# Editing a nanobody against bacterial acylphosphatase

Target, bacterial acylphosphatase: MMRLEAKIKGVVQGVGYRFYTVRKAREYGLVGYVKNLPNGNVLVVAEGEKGLLEDFLNDLRIGPYGAHVSGVEVNWSERTEGFKDFTVAF

Starting nanobody, numbered sequentially along the chain: QVQLVESGGGMVQPGGSLRLSCAASGFTFSDYVMAWVRRAPGKGPEWVSTIVGSGSTTYYADSVKGRFTISRDNAKNTLYLQMNSLKPEDTALYYCARNVFGGSPFSPSGYAYWGQGTQVTVSS

Predicted complex (target, then binder):
Amino acid sequence: MMRLEAKIKGVVQGVGYRFYTVRKAREYGLVGYVKNLPNGNVLVVAEGEKGLLEDFLNDLRIGPYGAHVSGVEVNWSERTEGFKDFTVAF
Amino acid sequence: QVQLVESGGGMVQPGGSLRLSCAASGFTFSDYVMAWVRRAPGKGPEWVSTIVGSGSTTYYADSVKGRFTISRDNAKNTLYLQMNSLKPEDTALYYCARNVFGGSPFSPSGYAYWGQGTQVTVSS
């Protein structure tokens, strides 16, 4: 069980990025959340199997049609919060 | 209301093939990691194969790698297992299982919803 924290930069708010993120996380069986940040970025926190988190991160770098991901700041850790689902946070 | 119904089991000679199906209902099928898990006589559950919700990534236990192929049709809410080159040690009750979010995809303990199973018997 690993934790991924990713800050997504670019044209990523108002383009369906959070719905894309929830769908992708669920397809990999991951738990955590996604939220918009005041600075226009998106924060993604995900926990699960490392290999699946790496595949998920690759999907985050792509984003949905209409998004433009210009950068992703990534932090890994072994500490987990015990989420039960993957949700949109506010 | 989650339902998983396996079918396609039967008796087959060593070297034969079978295709298992699992009809899923009561949930958004494409949102979930799915697996096949088997239970041989007198043994505990053994993870066989896993497929992610999109169908893009698959995993296999070493004992079945190269012989079994997991797939899914998200439009039909159906999970499949193509089993080729069957051996007597593949004899088991085969279950379709839905992953819990955050559960290990490669262990029976990562799955909370199971079908009733379909029997596969490989003998000469």

All structures and outcomes here are computed predictions, and none has been measured in an experiment.

## V33W and G53H

Q: The binder's Val33, in CDR1, rests against target Tyr28, while Gly53, in CDR2, forms a backbone-to-backbone hydrogen bond with target Glu27. What happens with tryptophan and histidine in their places?

A: The pair is expected to reduce affinity sharply, so the starting design remains the template for further edits. No reliable binding pose emerges. The rings may crowd the interface, though neither edit can be singled out.

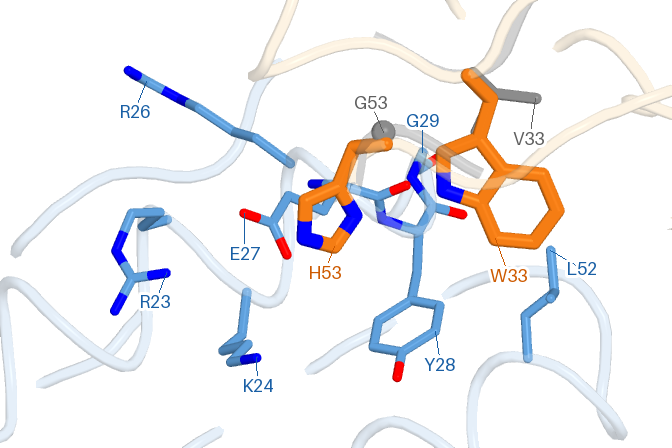
V33W and G53H laid onto the earlier design's pose near target Glu27 and Tyr28, with old side chains gray, new ones orange and target residues blue. These views use one predicted model apiece and draw its polar contacts as dashes; some don't hold up in repeat predictions, and the text doesn't count them.

## D31E

Q: In CDR1, Asp31 only grazes target Arg26 and Glu27. What does a longer side chain with the same charge do?

A: It is expected to enhance affinity, and D31E enters the template. Glu31 still only grazes both residues, so the contacts leave the gain unexplained.

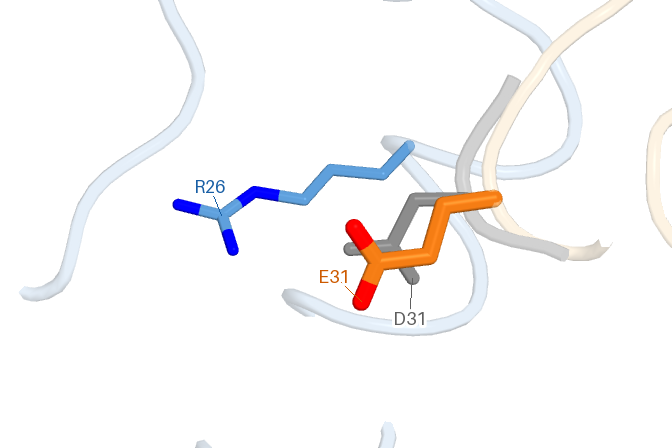
D31E beside target Arg26.

## S54T and Y59P

Q: In CDR2, Ser54 brushes target Glu27 and Tyr59 lies against target Leu52. How do threonine and proline fare there?

A: They are expected to reduce affinity greatly and are dropped. The candidate has no dependable pose. Proline may cost the hydrophobic contact and distort the backbone, but threonine could also contribute.

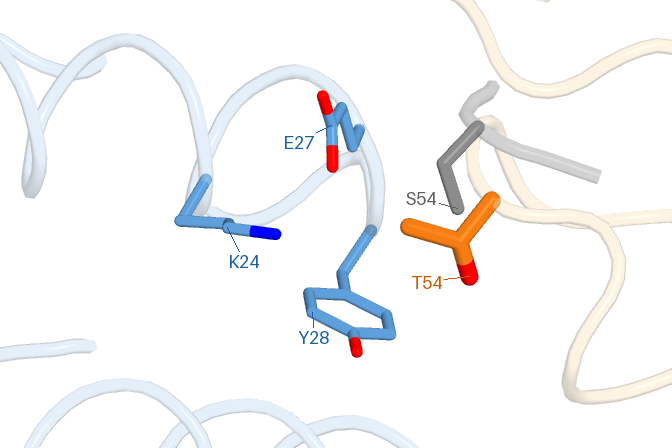
S54T with target Lys24, Glu27 and Tyr28.

## F101D and F106R

Q: In CDR3, Phe101 contacts target Arg26 and Gly29, and Phe106 contacts target Glu49. What if they become aspartate and arginine?

A: A large reduction in affinity is expected, and the template stays. The new contacts are uncertain. Although each charge looks complementary to a neighbor, that may not repay the loss of two aromatic surfaces.

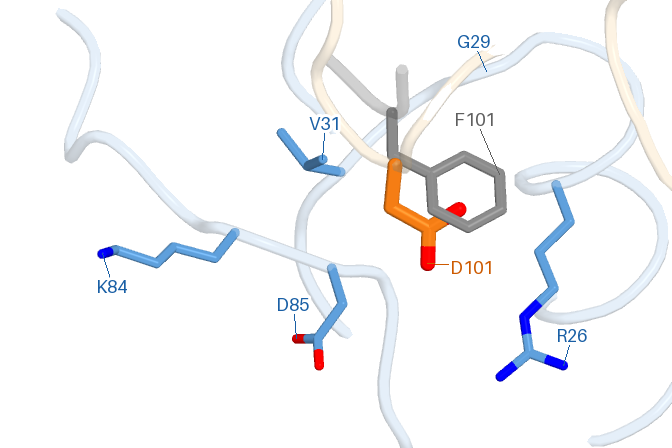
F101D with target Arg26, Gly29 and Asp85.

## V52I

Q: CDR2's Val52 sits against target Tyr28. What does one more carbon do?

A: This candidate is expected to reduce affinity and is set aside. Ile52 still meets Tyr28, so the contacts offer no clear reason.

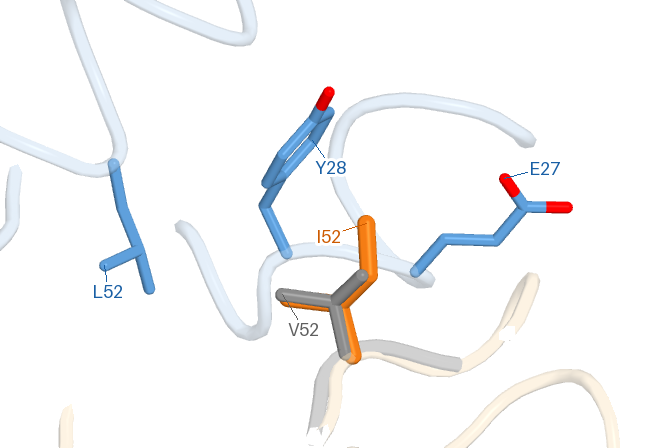
V52I with target Glu27, Tyr28 and Leu52.

## S104N

Q: Ser104, in CDR3, has only marginal contact with target Glu49. How does asparagine compare?

A: Asparagine is expected to reduce affinity, so serine stays. The pose becomes uncertain, and so light an original contact does little to explain why.

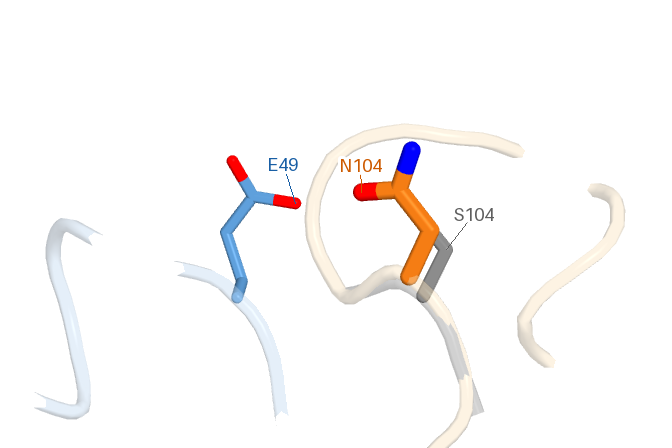
S104N beside target Glu49.

## F101G

Q: The binder's Phe101 leans on target Arg26 and Gly29. What follows from removing its side chain?

A: Removal is expected to reduce affinity steeply and is not adopted. No trustworthy pose remains. Glycine probably gives up useful contact surface and loosens CDR3.

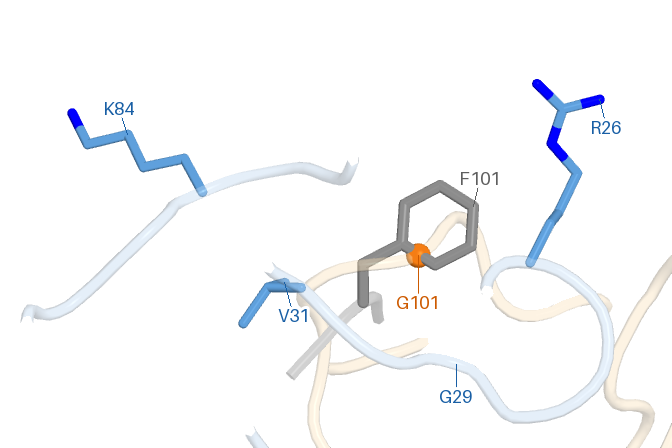
F101G with target Arg26 and Gly29.

## G53Y and G102I

Q: Gly53 in CDR2 and Gly102 in CDR3 hydrogen-bond to the backbones of target Glu27 and Gly29, respectively. What if they become tyrosine and isoleucine?

A: Together the edits are expected to reduce affinity severely, and both glycines stay. The binder cannot be placed reliably. Side chains may obstruct the close backbone approach at either site.

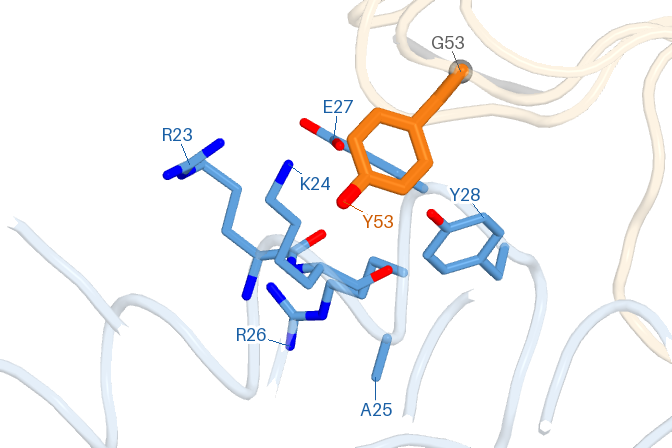
G53Y laid onto the earlier design's pose near target Glu27 and Tyr28.

## S54W

Q: The binder's Ser54 scarcely reaches target Glu27. What does a much larger tryptophan do here?

A: It is expected to reduce affinity greatly, leaving the template unchanged. With no clear pose, crowding is only a possible cause, but light contact need not mean spare room.

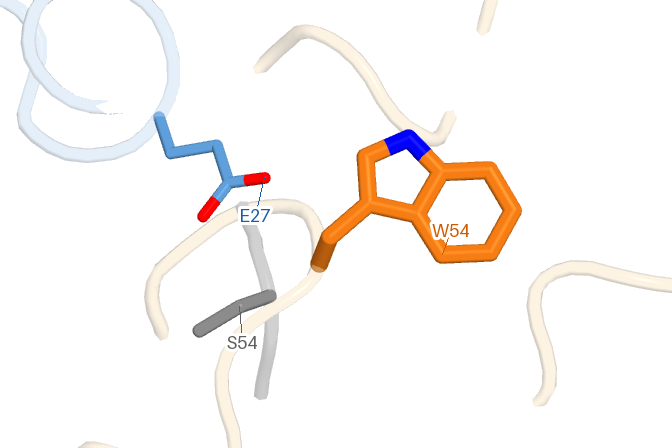
S54W beside target Glu27.

## G53N

Q: The binder's Gly53 bonds to target Glu27 through its backbone. How does asparagine fare as the only edit?

A: A large reduction in affinity is expected, so glycine is retained. Again the pose is unresolved. This candidate isolates position 53, suggesting that the bond depends on glycine's small size or unusual backbone freedom.

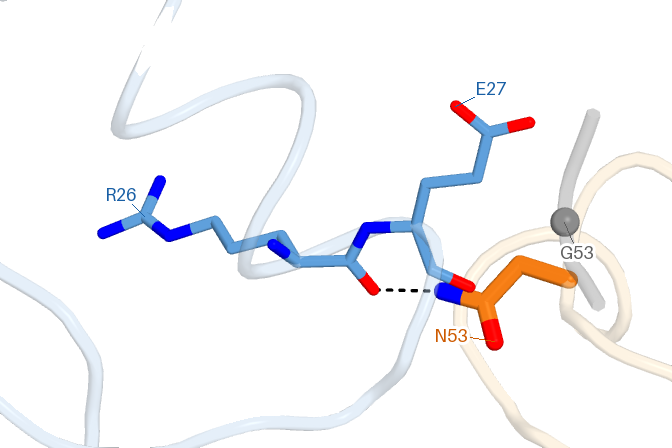
G53N with target Arg26 and Glu27.

## V52I and F101R

Q: The binder's Val52 contacts target Tyr28, and its Phe101 contacts target Arg26 and Gly29. What happens when isoleucine and arginine arrive together?

A: The pair is expected to enhance affinity greatly, and both edits join the template. Ile52 keeps the Tyr28 contact. Arg101 forms a salt bridge with target Asp85 and lies against target Arg26 despite their like charges. The binder's Glu31 now also contacts Arg26 and forms a salt bridge with it, perhaps easing that repulsion.

Since V52I alone is unfavorable on the same template, the gain points to F101R, at least alongside Ile52. Arginine plausibly preserves some of phenylalanine's contact surface while pairing with Asp85, whereas glycine and aspartate offer neither the reach nor the positive charge.

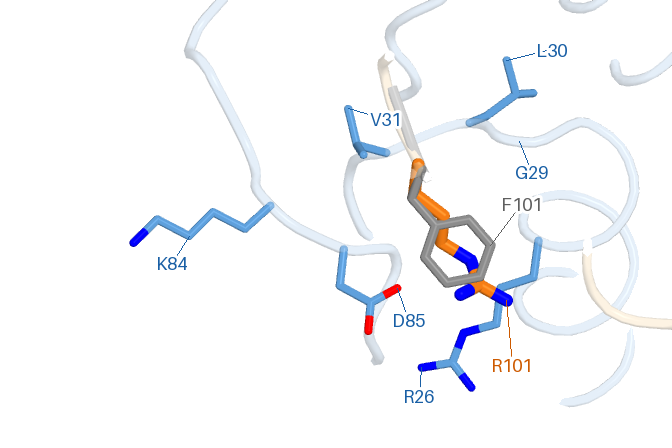
F101R with target Arg26, Gly29 and Asp85.

## G102N and F106Y

Q: In CDR3, Gly102 bonds to the backbone of target Gly29, and Phe106 rests on target Glu49. What do asparagine and tyrosine bring?

A: They are expected to reduce affinity sharply, and neither is kept. No convincing pose is found. Losing glycine may disturb the backbone bond, though tyrosine's added hydroxyl cannot be ruled out.

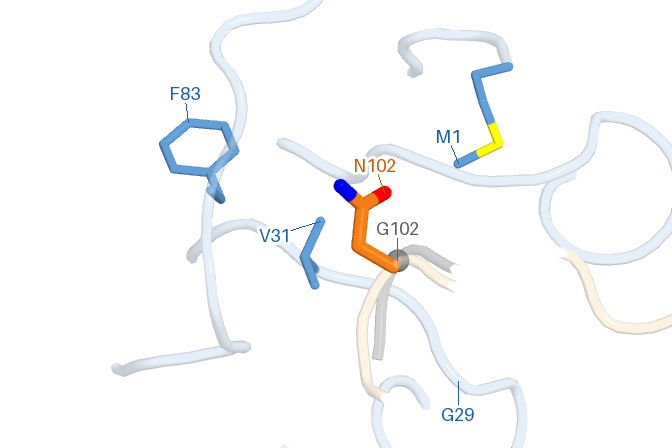
G102N with target Met1, Gly29 and Val31.

## T57R

Q: CDR2's Thr57 lightly touches target Asp55. What does a long, positive side chain do?

A: It is expected to leave affinity about the same, so the template stands. Arg57 contacts Asp55 and forms a salt bridge, and the binder's Tyr59 gains a hydrogen bond to that aspartate. However, the bridge between binder Glu31 and target Arg26 disappears, so gains and losses may cancel.

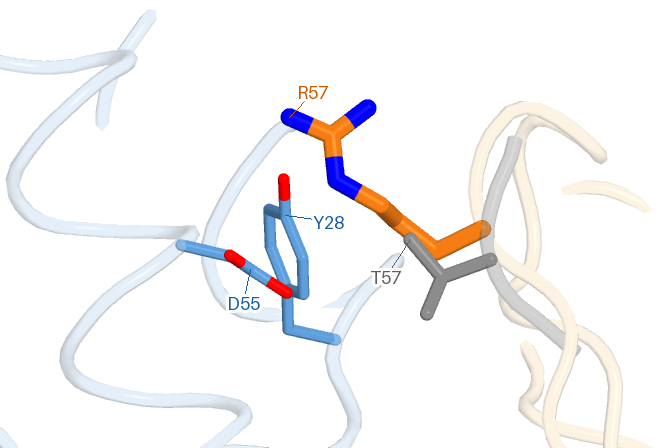
T57R with target Tyr28 and Asp55.

## P105R

Q: Pro105, in CDR3, sits against target Glu49. What if arginine takes its place?

A: This edit is expected to reduce affinity heavily and is discarded. The pose is uncertain. Proline's compact, rigid ring may shape the loop in a way that a possible charge pair cannot replace.

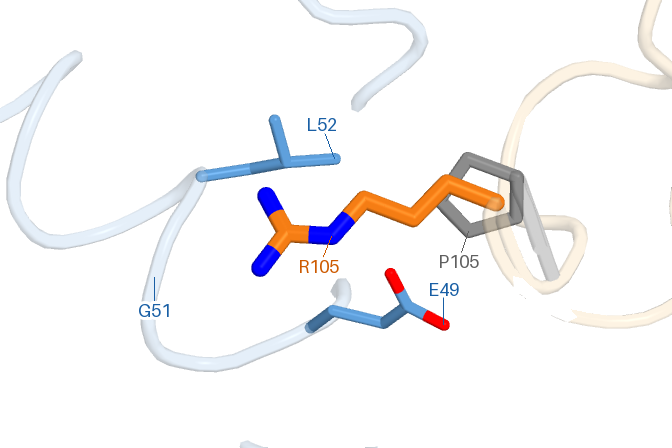
P105R with target Glu49, Gly51 and Leu52.

## T57S and G103A

Q: The binder's Thr57 skims target Asp55, while Gly103, in CDR3, has no consistent target contact. What comes of removing a methyl group from the first and adding one to the second?

A: The combination is expected to enhance affinity and becomes the template. Ser57 still skims Asp55, and Ala103 just reaches target Met1. Alanine might steady the loop, but these faint contacts explain little, and neither edit is tested alone.

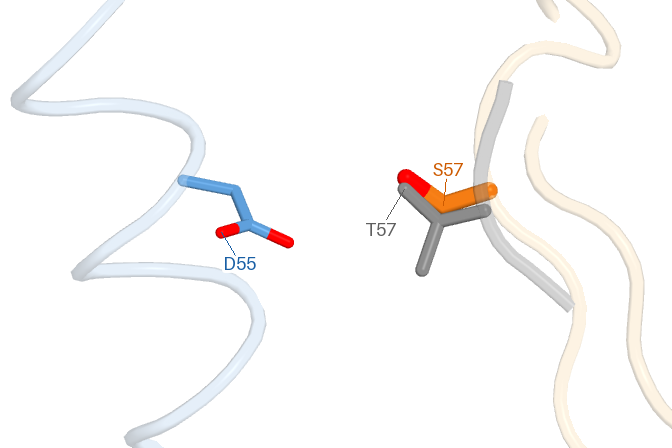
T57S beside target Asp55.

## G53S and Y59I

Q: In CDR2, Gly53 bonds to the backbone of target Glu27, and Tyr59 meets target Leu52. How do serine and isoleucine compare?

A: They are expected to reduce affinity greatly, so the template holds. The binding geometry is unresolved. The loss fits the other Gly53 replacements, although removing the tyrosine ring may matter too.

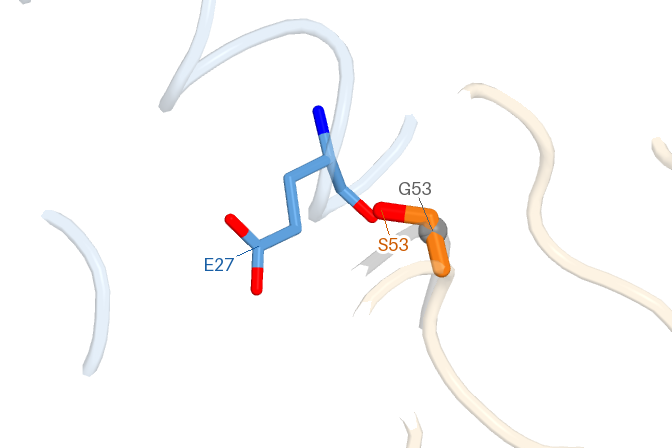
G53S beside target Glu27.

## The final design

The best design carries D31E, V52I, T57S, F101R and G103A. Together these edits are expected to enhance affinity greatly over the start, and the interface is predicted with confidence.

Final sequence: QVQLVESGGGMVQPGGSLRLSCAASGFTFSEYVMAWVRRAPGKGPEWVSTIIGSGSSTYYADSVKGRFTISRDNAKNTLYLQMNSLKPEDTALYYCARNVRGASPFSPSGYAYWGQGTQVTVSS

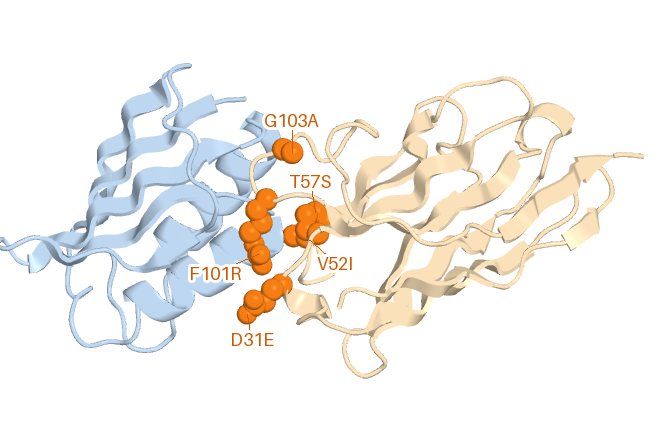
The final complex, with the target pale blue, the binder pale orange and side chains that differ from the start as orange spheres.

## What this target wants

The predictions favor two charge pairs: binder Arg101 with target Asp85, and binder Glu31 with target Arg26. They also favor glycine at binder positions 53 and 102, bonded to the backbones of target Glu27 and Gly29. The evidence is firmer for 53, since 102 is never edited alone.

Hydrophobic side chains carry the rest: binder Val33 and Ile52 on target Tyr28, binder Tyr59 on target Leu52, and binder Pro105 and Phe106 on target Glu49. Isoleucine at 52 shows no benefit of its own, and the binder's small Ser57 and Ala103 are supported only as a pair.

In the binder, the predictions argue against replacing Gly53, stripping the side chain from 101, or placing tryptophan at 54, asparagine at 104 or arginine at 105. An opposite charge nearby is not enough: a new salt bridge appears most useful when the surrounding interactions survive.